A helical minibinder against a bacterial Fic protein: sequence edits and their modelled interface contacts

The target is a bacterial Fic protein (filamentation induced by cAMP), or possibly one domain of it, and the site considered here is built from helices. It poses a mixed chemical problem. Nonpolar side chains (Leu22, Met28, Leu32, Ile33, Met36, Leu47, Met60, Phe63 and Leu117) offer greasy surface, but charged ones lie among them: Glu26 and Glu40 are acidic, while Lys35, Lys37 and Lys44 are basic. A binder must cover the first group without leaving the second unmatched. All structures and all gains, losses and null results described here are computed estimates, not measurements.

Target sequence: MHLLNGIRGDNPDWYLWIKFFLECCERMTSKLIEKMKNAEQLAKECLSKCRLDTEKKVWMYTFQKTYCKVSDFDSSIGSTITVRKALNSLSDKGLLFVDKEVKRNRIYRNYDLLRILQN

The starting design is a 64-residue helical minibinder. Its second and third helices supply the modelled contacts: Leu30, Phe31 and Val34 lie along the target's Glu26 to Met36 stretch, Tyr49 reaches target Met36 and Glu40, and Phe56 covers target Met28 and Leu32. Each round below makes its edits on the working design, meaning the best design so far.

Starting design: SERLRREVREAVAIVESAQRAASSGRARSLFQEVIDYLRNAEPESQKVYLIVVGRFLAEVALHQ

Backbone model:
């Protein structure tokens, strides 16, 4: 997946957006820097709480896809059983959130990342 | 990896374009800080930064 595809369309008016940001550029850019720093710190938190390589790979995938299911993971990351165990381990550690009452097709959510991106 | 390097270059080019349009020296300095983070960070941090920059720019585009 190309991380920037959502903004690279053929819209010729894209540069008008830059012009309209001139008065607000400082505030918005400061917020962007804060989000970058906070997201980096959050990403590194797994390194202190997780020992398994699969847990680290699954954690980083939730930065690309913040709401995810076991079936979303490529087999190169791990088997379905291994990925499920990693998702549940991350949830038990407080890094991901899941509705424990849901038994099938559980959705795991990186709420801390969502909070960073929305603020 | 080659894909990561390409995406970093593309992200930097977009931020540089915004930097050139900025009317404030402070805004240009802050954009330079973003560029430096993108260029100089370890690969895993670069991946995180690309996500954040991409989301930021997508939100800007949605205000069209």
């Amino acid at each position: 997946m190309h991380l920037l595809n959502g903004i690279r369309g053929d819209n010729p008016d894209w540069y008008l957006w830059i012009k309209f940001f001139l008065e607000c550029c400082e505030r918005m850019t400061s917020k962007l820097i804060e989000k970058m720093k906070n997201a980096e710190q959050l990403a590194k938190e797994c390194l202190s709480k997780c020992r398994l390589d699969t847990e680290k790979k699954v954690w980083m995938y939730t930065f690309q896809k913040t709401y995810c299911k076991v079936s979303d993971f490529d087999s190169s990351i791990g088997s379905t059983i291994t990925v499920r165990k990693a998702l549940n381990s991350l949830s038990d550690k407080g890094l991901l959130f899941v509705d424990k009452e849901v038994k099938r097709n559980r959705i795991y959510r990186n709420y801390d990342l969502l909070r960073i991106l929305q603020n | 990896s080659e894909r990561l390097r390409r995406e970093v270059r593309e992200a930097v080019a977009i931020v540089e374009s915004a930097q050139r349009a900025a009317s404030s020296g402070r805004a240009r300095s802050l954009f330079q800080e973003v560029i430096d983070y993108l260029r100089n960070a370890e690969p895993e941090s670069q991946k995180v930064y690309l996500i954040v920059v991409g989301r930021f720019l997508a939100e800007v585009a949605l205000h069209q």

The first round combines Glu7→Arg and Glu10→Val, both on helix 1 and without steady target contact, with Ile51→Val on helix 3, where the isoleucine lies against target Phe63 and Gln64. The predicted outcome of the three edits together is a gain in binding to the target, and they are carried forward. Val51 now meets Phe63 and Gln64 only lightly, Arg7 grazes Gln64, and Val10 still has no steady contact. The binder also shifts: Ala21 reaches target Leu22, while Ala22 and the backbone of Ser23 engage target Glu26, as Arg26 and Leu30 give up their packing there. The new contacts around the first loop may account for the gain, but no single edit can be credited.

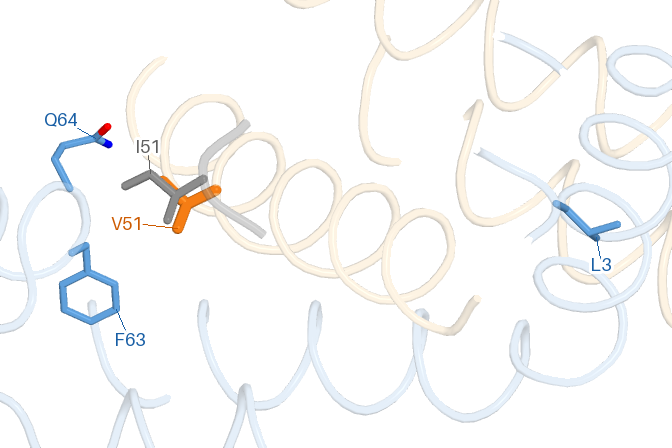
Ile51→Val, with the old side chain in gray, the new one in orange and target residues Leu3, Phe63 and Gln64 in blue. Here and below, any dashes link polar atoms that lie close in one sampled model; the text goes by what most predictions agree on, which may be fewer bonds.

The next round pairs Ser24→Tyr, in the loop where the serine just reaches target Glu26, with Val48→Ile on helix 3, where the valine packs against target Ala39 and Phe63. Engagement of the target by this variant is predicted to wane sharply, and the working design stays as it was. The model settles on no reliable placement, so new contacts cannot be read. Both new side chains are larger than the old, and crowding is a possible reason, though the edits are not separated.

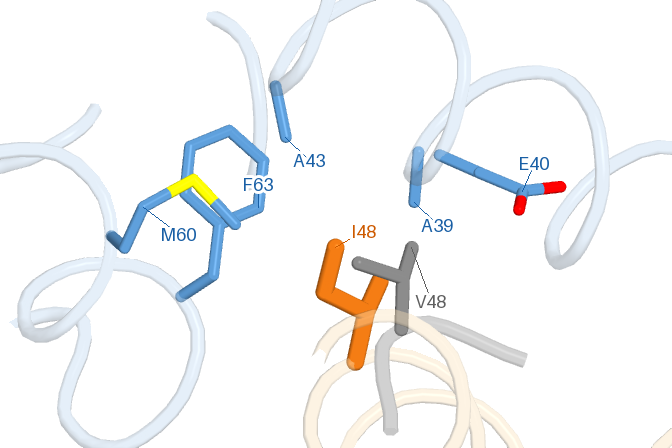
Val48→Ile, with target residues Ala39, Glu40, Ala43, Met60 and Phe63.

Three edits follow: Arg26→Phe on helix 2, where the arginine lightly touches target Ser30; Glu44→Gln on helix 3, where the glutamate skims target Met60; and Val53→Ile, where the valine packs on target Met36. In terms of binding, the combination is predicted to be a large step backward from the working design, and it is dropped. Phe26 finds no steady partner, Gln44 packs on target Leu47, and Ile53 keeps Met36. Nearby, Tyr37 gains a hydrogen bond to target Lys37 but loses its packing on Met36, and Glu33 loses its salt bridge with Lys37. That lost charge pairing may contribute to the result.

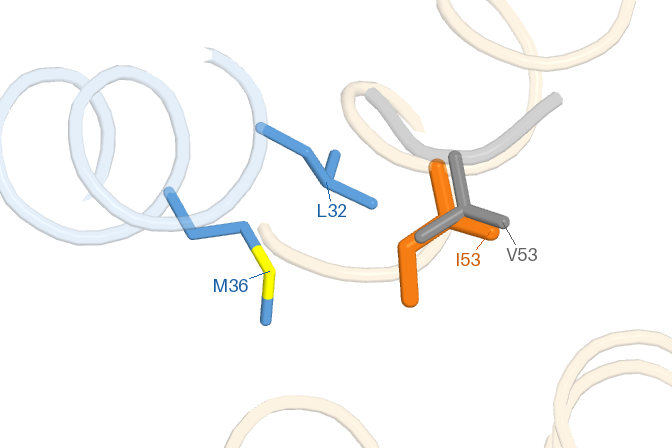
Val53→Ile, with target residues Leu32 and Met36.

Phe31→Gly, Glu44→Val and Phe56→Val are tried next. Phe31, on helix 2, packs on target Cys25, Glu26 and Thr29; Glu44 only brushes target Met60; Phe56, on helix 3, covers target Cys25, Met28 and Leu32. Placed in the working design, these edits are predicted to shift binding to the target strongly and unfavorably, and none is kept. Gly31 merely grazes target Leu22, Val44 packs on Met60, and Val56 rests on target Phe21 and Leu32. The binder moves, and Ala22 and Ser23 lose their hold on Glu26. New polar contacts appear, from Glu42 to target Lys44 and from Arg55 to target Thr66. The likeliest reason for the loss is that two large aromatic side chains have been cut down together.

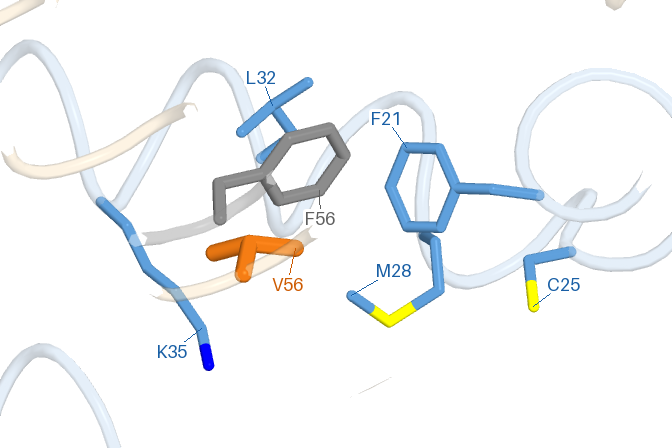
Phe56→Val, with target residues Phe21, Cys25, Met28, Leu32 and Lys35.

Leu30→Phe, on helix 2, replaces a leucine that packs on target Thr29, Ser30 and Ile33. With it come Glu44→Asp, at the position skimming target Met60, and Arg55→Phe on helix 3, where the arginine packs on target Leu117. The predicted outcome of the set is a large loss of binding to the target, and the working design is unchanged. The variant has no dependable modelled placement. Phenylalanine's greater bulk at position 30 may fit poorly, but its companions could equally be responsible.

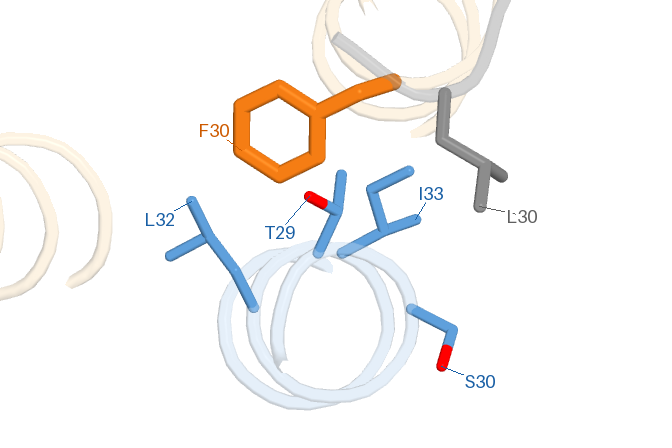
Leu30→Phe, the variant laid onto the earlier design's pose, with target residues Thr29, Ser30, Leu32 and Ile33.

This round joins Phe31→Asn, at the helix 2 position facing target Cys25, Glu26 and Thr29, to Tyr49→Lys on helix 3. Tyr49 packs on target Met36 and Glu40 and hydrogen-bonds to Glu40. Engagement by the double variant is predicted to wane severely, and both edits are discarded. No trustworthy arrangement emerges from the model. Each edit removes an aromatic ring from the interface, which probably matters; a lysine's favorable charge opposite Glu40 evidently does not compensate in this pairing.

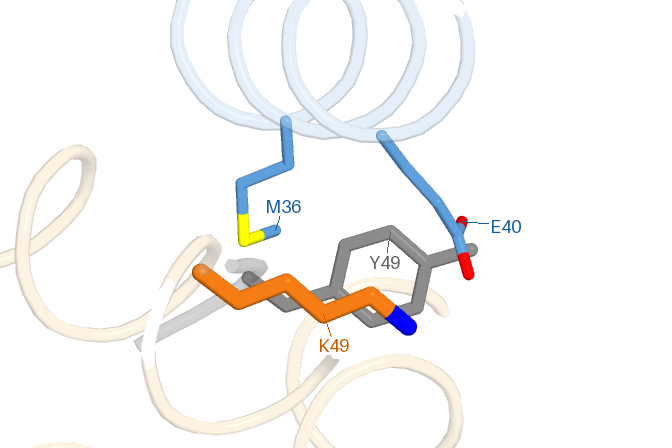
Tyr49→Lys, with target residues Met36 and Glu40.

Ala22→Ile, Glu33→Lys and Val60→Ile come next. Ala22, in the loop, packs on target Glu26; Glu33, on helix 2, packs on target Ile33 and forms a salt bridge with target Lys37; Val60, on helix 3, packs on target Phe21, Cys24 and Cys25. The trio is predicted to be a step backward from the working design, and is not adopted. Ile22 has no steady contact, Lys33 retains Ile33 only, and Ile60 moves to target Met28. Ser24, Arg26 and Leu30 take over at Glu26, while Ala21 and Ser23 lose their contacts. A plausible reason is charge: Lys33 cannot pair with Lys37 as Glu33 did.

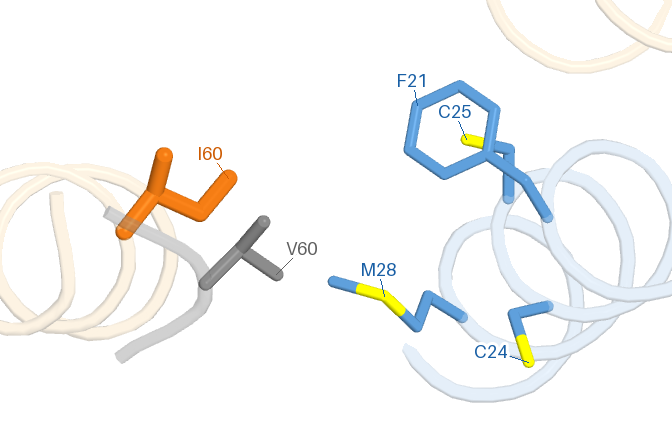
Val60→Ile, with target residues Phe21, Cys24, Cys25 and Met28.

Tyr37→Arg, on helix 2, replaces a tyrosine packed on target Met36 and Lys37, and Arg55→His, on helix 3, replaces an arginine packed on target Leu117. These edits, when placed in the working design, are predicted to shift binding favorably, and both are carried forward. Arg37 keeps the packing on Met36 and Lys37 and adds a salt bridge with target Glu40, despite sitting near the like charge of Lys37. His55 still packs on Leu117 and now hydrogen-bonds to its backbone. The added polar contacts offer a reasonable explanation, shared between the two edits.

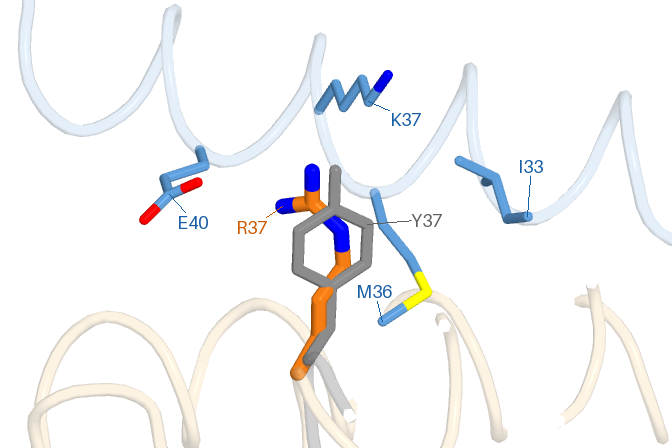
Tyr37→Arg, with target residues Ile33, Met36, Lys37 and Glu40.

The edits now are Ala18→Gly on helix 1, where the alanine slightly touches target Leu22 and Cys25; Tyr49→Trp, at the position packed on target Met36 and hydrogen-bonded to target Glu40; and Gln64→Glu at the chain's end, where the glutamine packs on target Trp17 and Phe20. The predicted outcome is a large loss of binding to the target, so the working design stands. The modelled placement is too uncertain to show new contacts. Tryptophan is larger than tyrosine and lacks its hydroxyl, which may disturb the contact with Glu40, but the cause cannot be isolated.

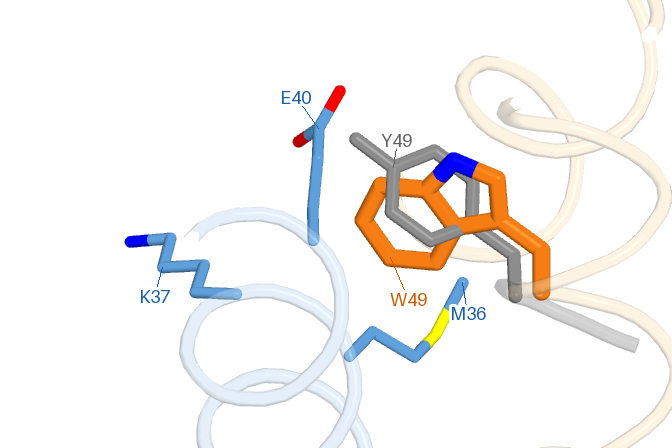
Tyr49→Trp, with target residues Met36, Lys37 and Glu40.

Phe31→Leu trims the helix 2 side chain that packs on target Cys25, Glu26 and Thr29. Glu42→Asp changes a loop residue without steady contact, and Glu44→Val a helix 3 residue that barely meets target Met60. Engagement of the target by this variant is predicted to intensify, and all three edits enter the working design. Leu31 keeps only Thr29. Asp42 forms a salt bridge with target Lys44, although it also lies near the like charge of Glu40, and Val44 packs on Lys44, Leu47 and Met60. At target Glu26, a Ser24 hydrogen bond and packing by Arg26 and Leu30 replace the contacts of Ala22 and Ser23. Putting a nonpolar side chain beside Leu47 and Met60 probably helps, though its share is not isolated.

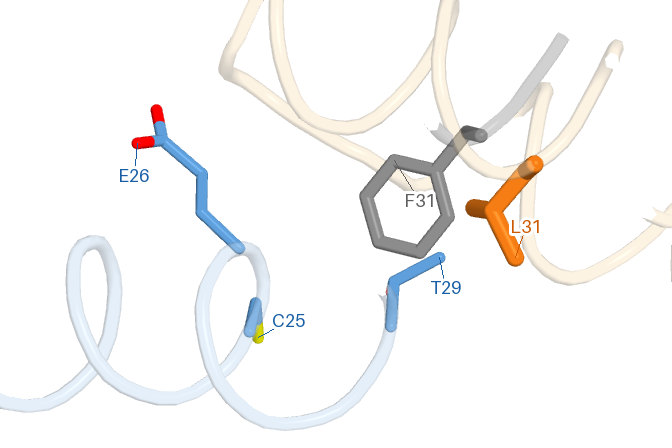
Phe31→Leu, with target residues Cys25, Glu26 and Thr29.

Ala27→Leu, on helix 2, enlarges a residue that grazes target Glu26. Val51→Ile restores the original side chain opposite target Phe63, and His55→Lys alters the residue on target Leu117. In terms of binding, the combination is predicted to be a step backward from the working design, and it is set aside. Yet Leu27 packs on target Cys25 and Glu26, Ile51 reaches both Phe63 and Gln64, and Lys55 stays on Leu117. These contacts do not explain the loss.

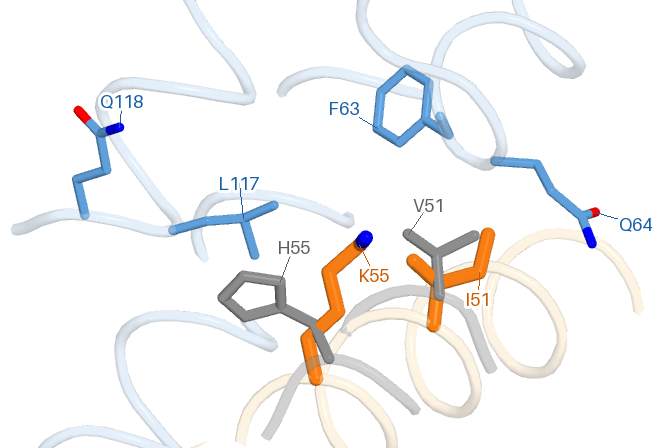
Val51→Ile and His55→Lys, with target residues Phe63, Gln64, Leu117 and Gln118.

Arg26→Glu reverses the charge of a helix 2 residue that packs on target Glu26, and Ser45→Thr alters a helix 3 residue that packs on target Glu40 and hydrogen-bonds to both Glu40 and Lys44. Placed in the working design, the pair is predicted to shift binding unfavorably, and neither edit is retained. The binder's new Glu26 has no steady contact, and Thr45 packs on Glu40 without the hydrogen bonds. Ala22, Ser23 and Ala27 approach target Glu26 as Ser24 and Leu30 withdraw. Repulsion between the two acidic residues is a likely contributor.

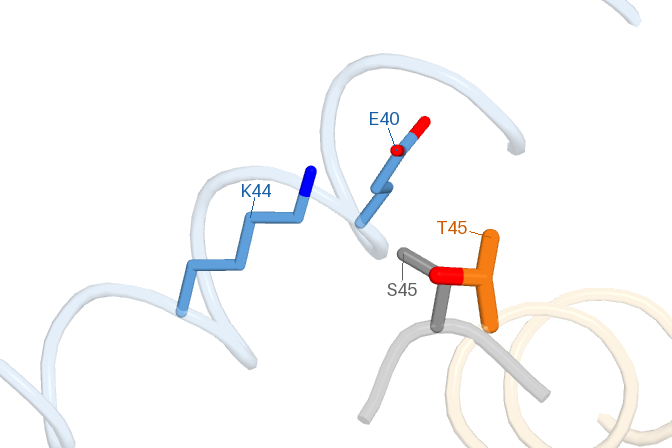
Ser45→Thr, with target residues Glu40 and Lys44.

Ser45→Lys, at the same hydrogen-bonding position, is combined with His55→Leu, opposite target Leu117, and Phe56→Met, where the phenylalanine covers target Met28 and Leu32. The predicted outcome is a large loss of binding to the target, and the working design remains in place. With no reliable placement for the variant, the contacts cannot say which edit is at fault.

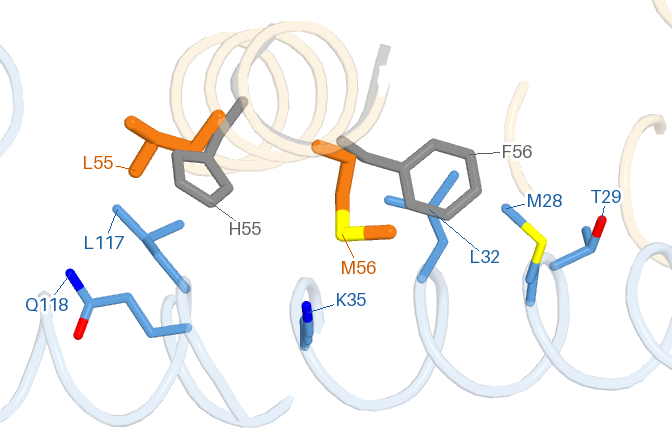
Phe56→Met and His55→Leu, the variant laid onto the earlier design's pose, with target residues Met28, Thr29, Leu32, Lys35, Leu117 and Gln118.

Leu30→Ser replaces the leucine that packs on target Glu26, Thr29 and Ile33; His55→Val and Phe56→Leu change the helix 3 residues on target Leu117 and on target Met28 and Leu32. Engagement by this variant is predicted to wane, and the edits are not kept. Ser30 hardly meets Thr29 and Ile33, Val55 holds Leu117, and Leu56 retains Leu32 but not Met28. Arg26 and Val53 also lose their packing on target Glu26 and Met36. Reduced nonpolar coverage is the probable reason.

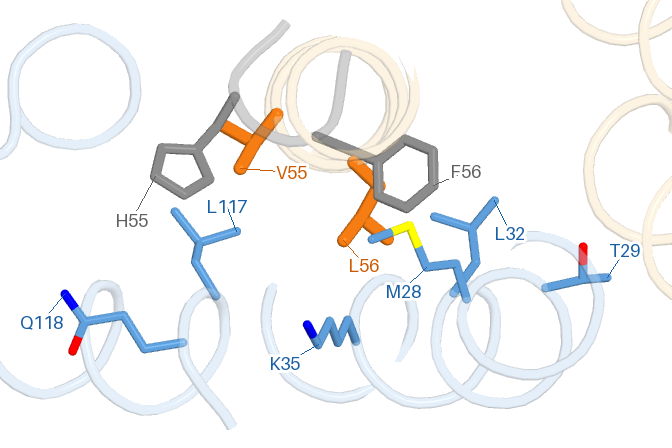
Phe56→Leu and His55→Val, with target residues Met28, Thr29, Leu32, Lys35, Leu117 and Gln118.

Leu30→Lys, at the same helix 2 position, is joined by Val44→Asp, replacing the valine that packs on target Lys44, Leu47 and Met60. The double edit is predicted to be a step backward from the working design, which is left unaltered. Lys30 packs on target Thr29, Ser30 and Ile33 and hydrogen-bonds to Ser30, but Asp44 keeps only Met60, and Val51 loses target Phe63. Charged side chains are probably a poor match for these largely nonpolar surroundings.

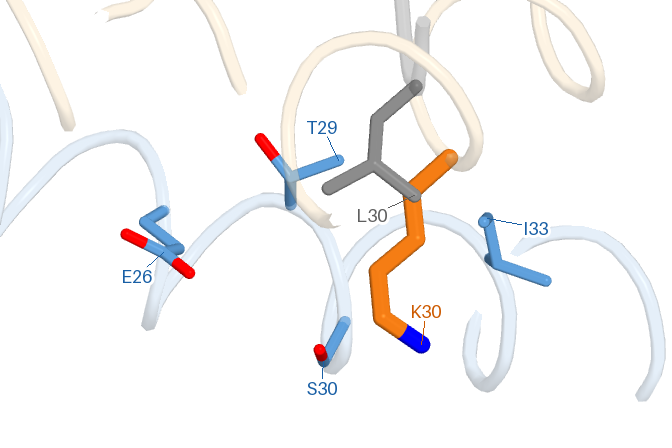
Leu30→Lys, with target residues Glu26, Thr29, Ser30 and Ile33.

Glu33→Leu, on the helix 2 residue packed against target Ile33, is tested with Val44→Asp again and His55→Met, opposite target Leu117. When placed in the working design, these edits are predicted to shift binding strongly and unfavorably, and they are rejected. Leu33 and Met55 keep their predecessors' partners, while Asp44 again holds only Met60. Ser24 loses its hydrogen bond to target Glu26, Leu30 its packing there, and Val51 its contact with Phe63. The weakened nonpolar contact at position 44 may be part of the reason.

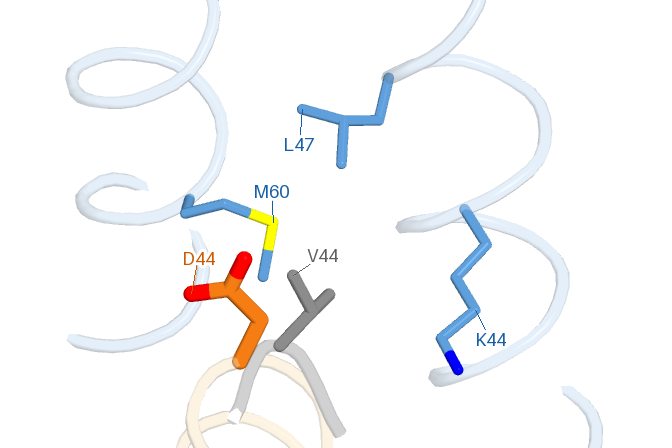
Val44→Asp, with target residues Lys44, Leu47 and Met60.

The best design overall is therefore the one reached with Phe31→Leu, Glu42→Asp and Glu44→Val, on top of Glu7→Arg, Glu10→Val, Ile51→Val, Tyr37→Arg and Arg55→His. It is predicted to bind far better than the starting design.

Final design: SERLRRRVRVAVAIVESAQRAASSGRARSLLQEVIDRLRNADPVSQKVYLVVVGHFLAEVALHQ

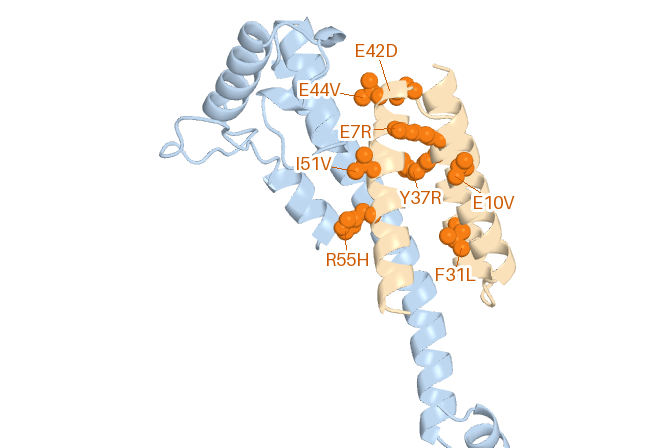
The whole final complex, with the target in pale blue, the binder in pale orange, and the side chains that differ from the start as orange spheres.

What this target wants from a binder can be stated only as what the predictions favor, because every round combined edits. On helix 2, position 30 favors leucine against target Thr29 and Ile33: phenylalanine, serine and lysine all appeared in losing sets. Position 31 tolerates leucine in place of phenylalanine, whereas glycine and asparagine came with large losses. Arginine suits position 37, where it can pair with target Glu40, and position 26, beside target Glu26, where phenylalanine and glutamate fared poorly in combination. Glutamate at position 33 also seems worth keeping.

On helix 3, the predictions favor tyrosine at 49, for target Met36 and Glu40, and phenylalanine at 56, for Met28 and Leu32; no set replacing either one improved binding. Valine at 44 suits the surface formed by Leu47 and Met60, and aspartate there is best avoided. Small valines at 48 and 51 serve near Phe63, serine at 45 serves Glu40 and Lys44, and histidine at 55 serves Leu117, where mere packing by other side chains brought no gain. In the loop, aspartate at 42 can pair with Lys44. The broad pattern is nonpolar side chains of fitting size over the greasy surface, with opposite charges or hydrogen bonds at its charged edges. Single edits would be needed to settle how much each position contributes.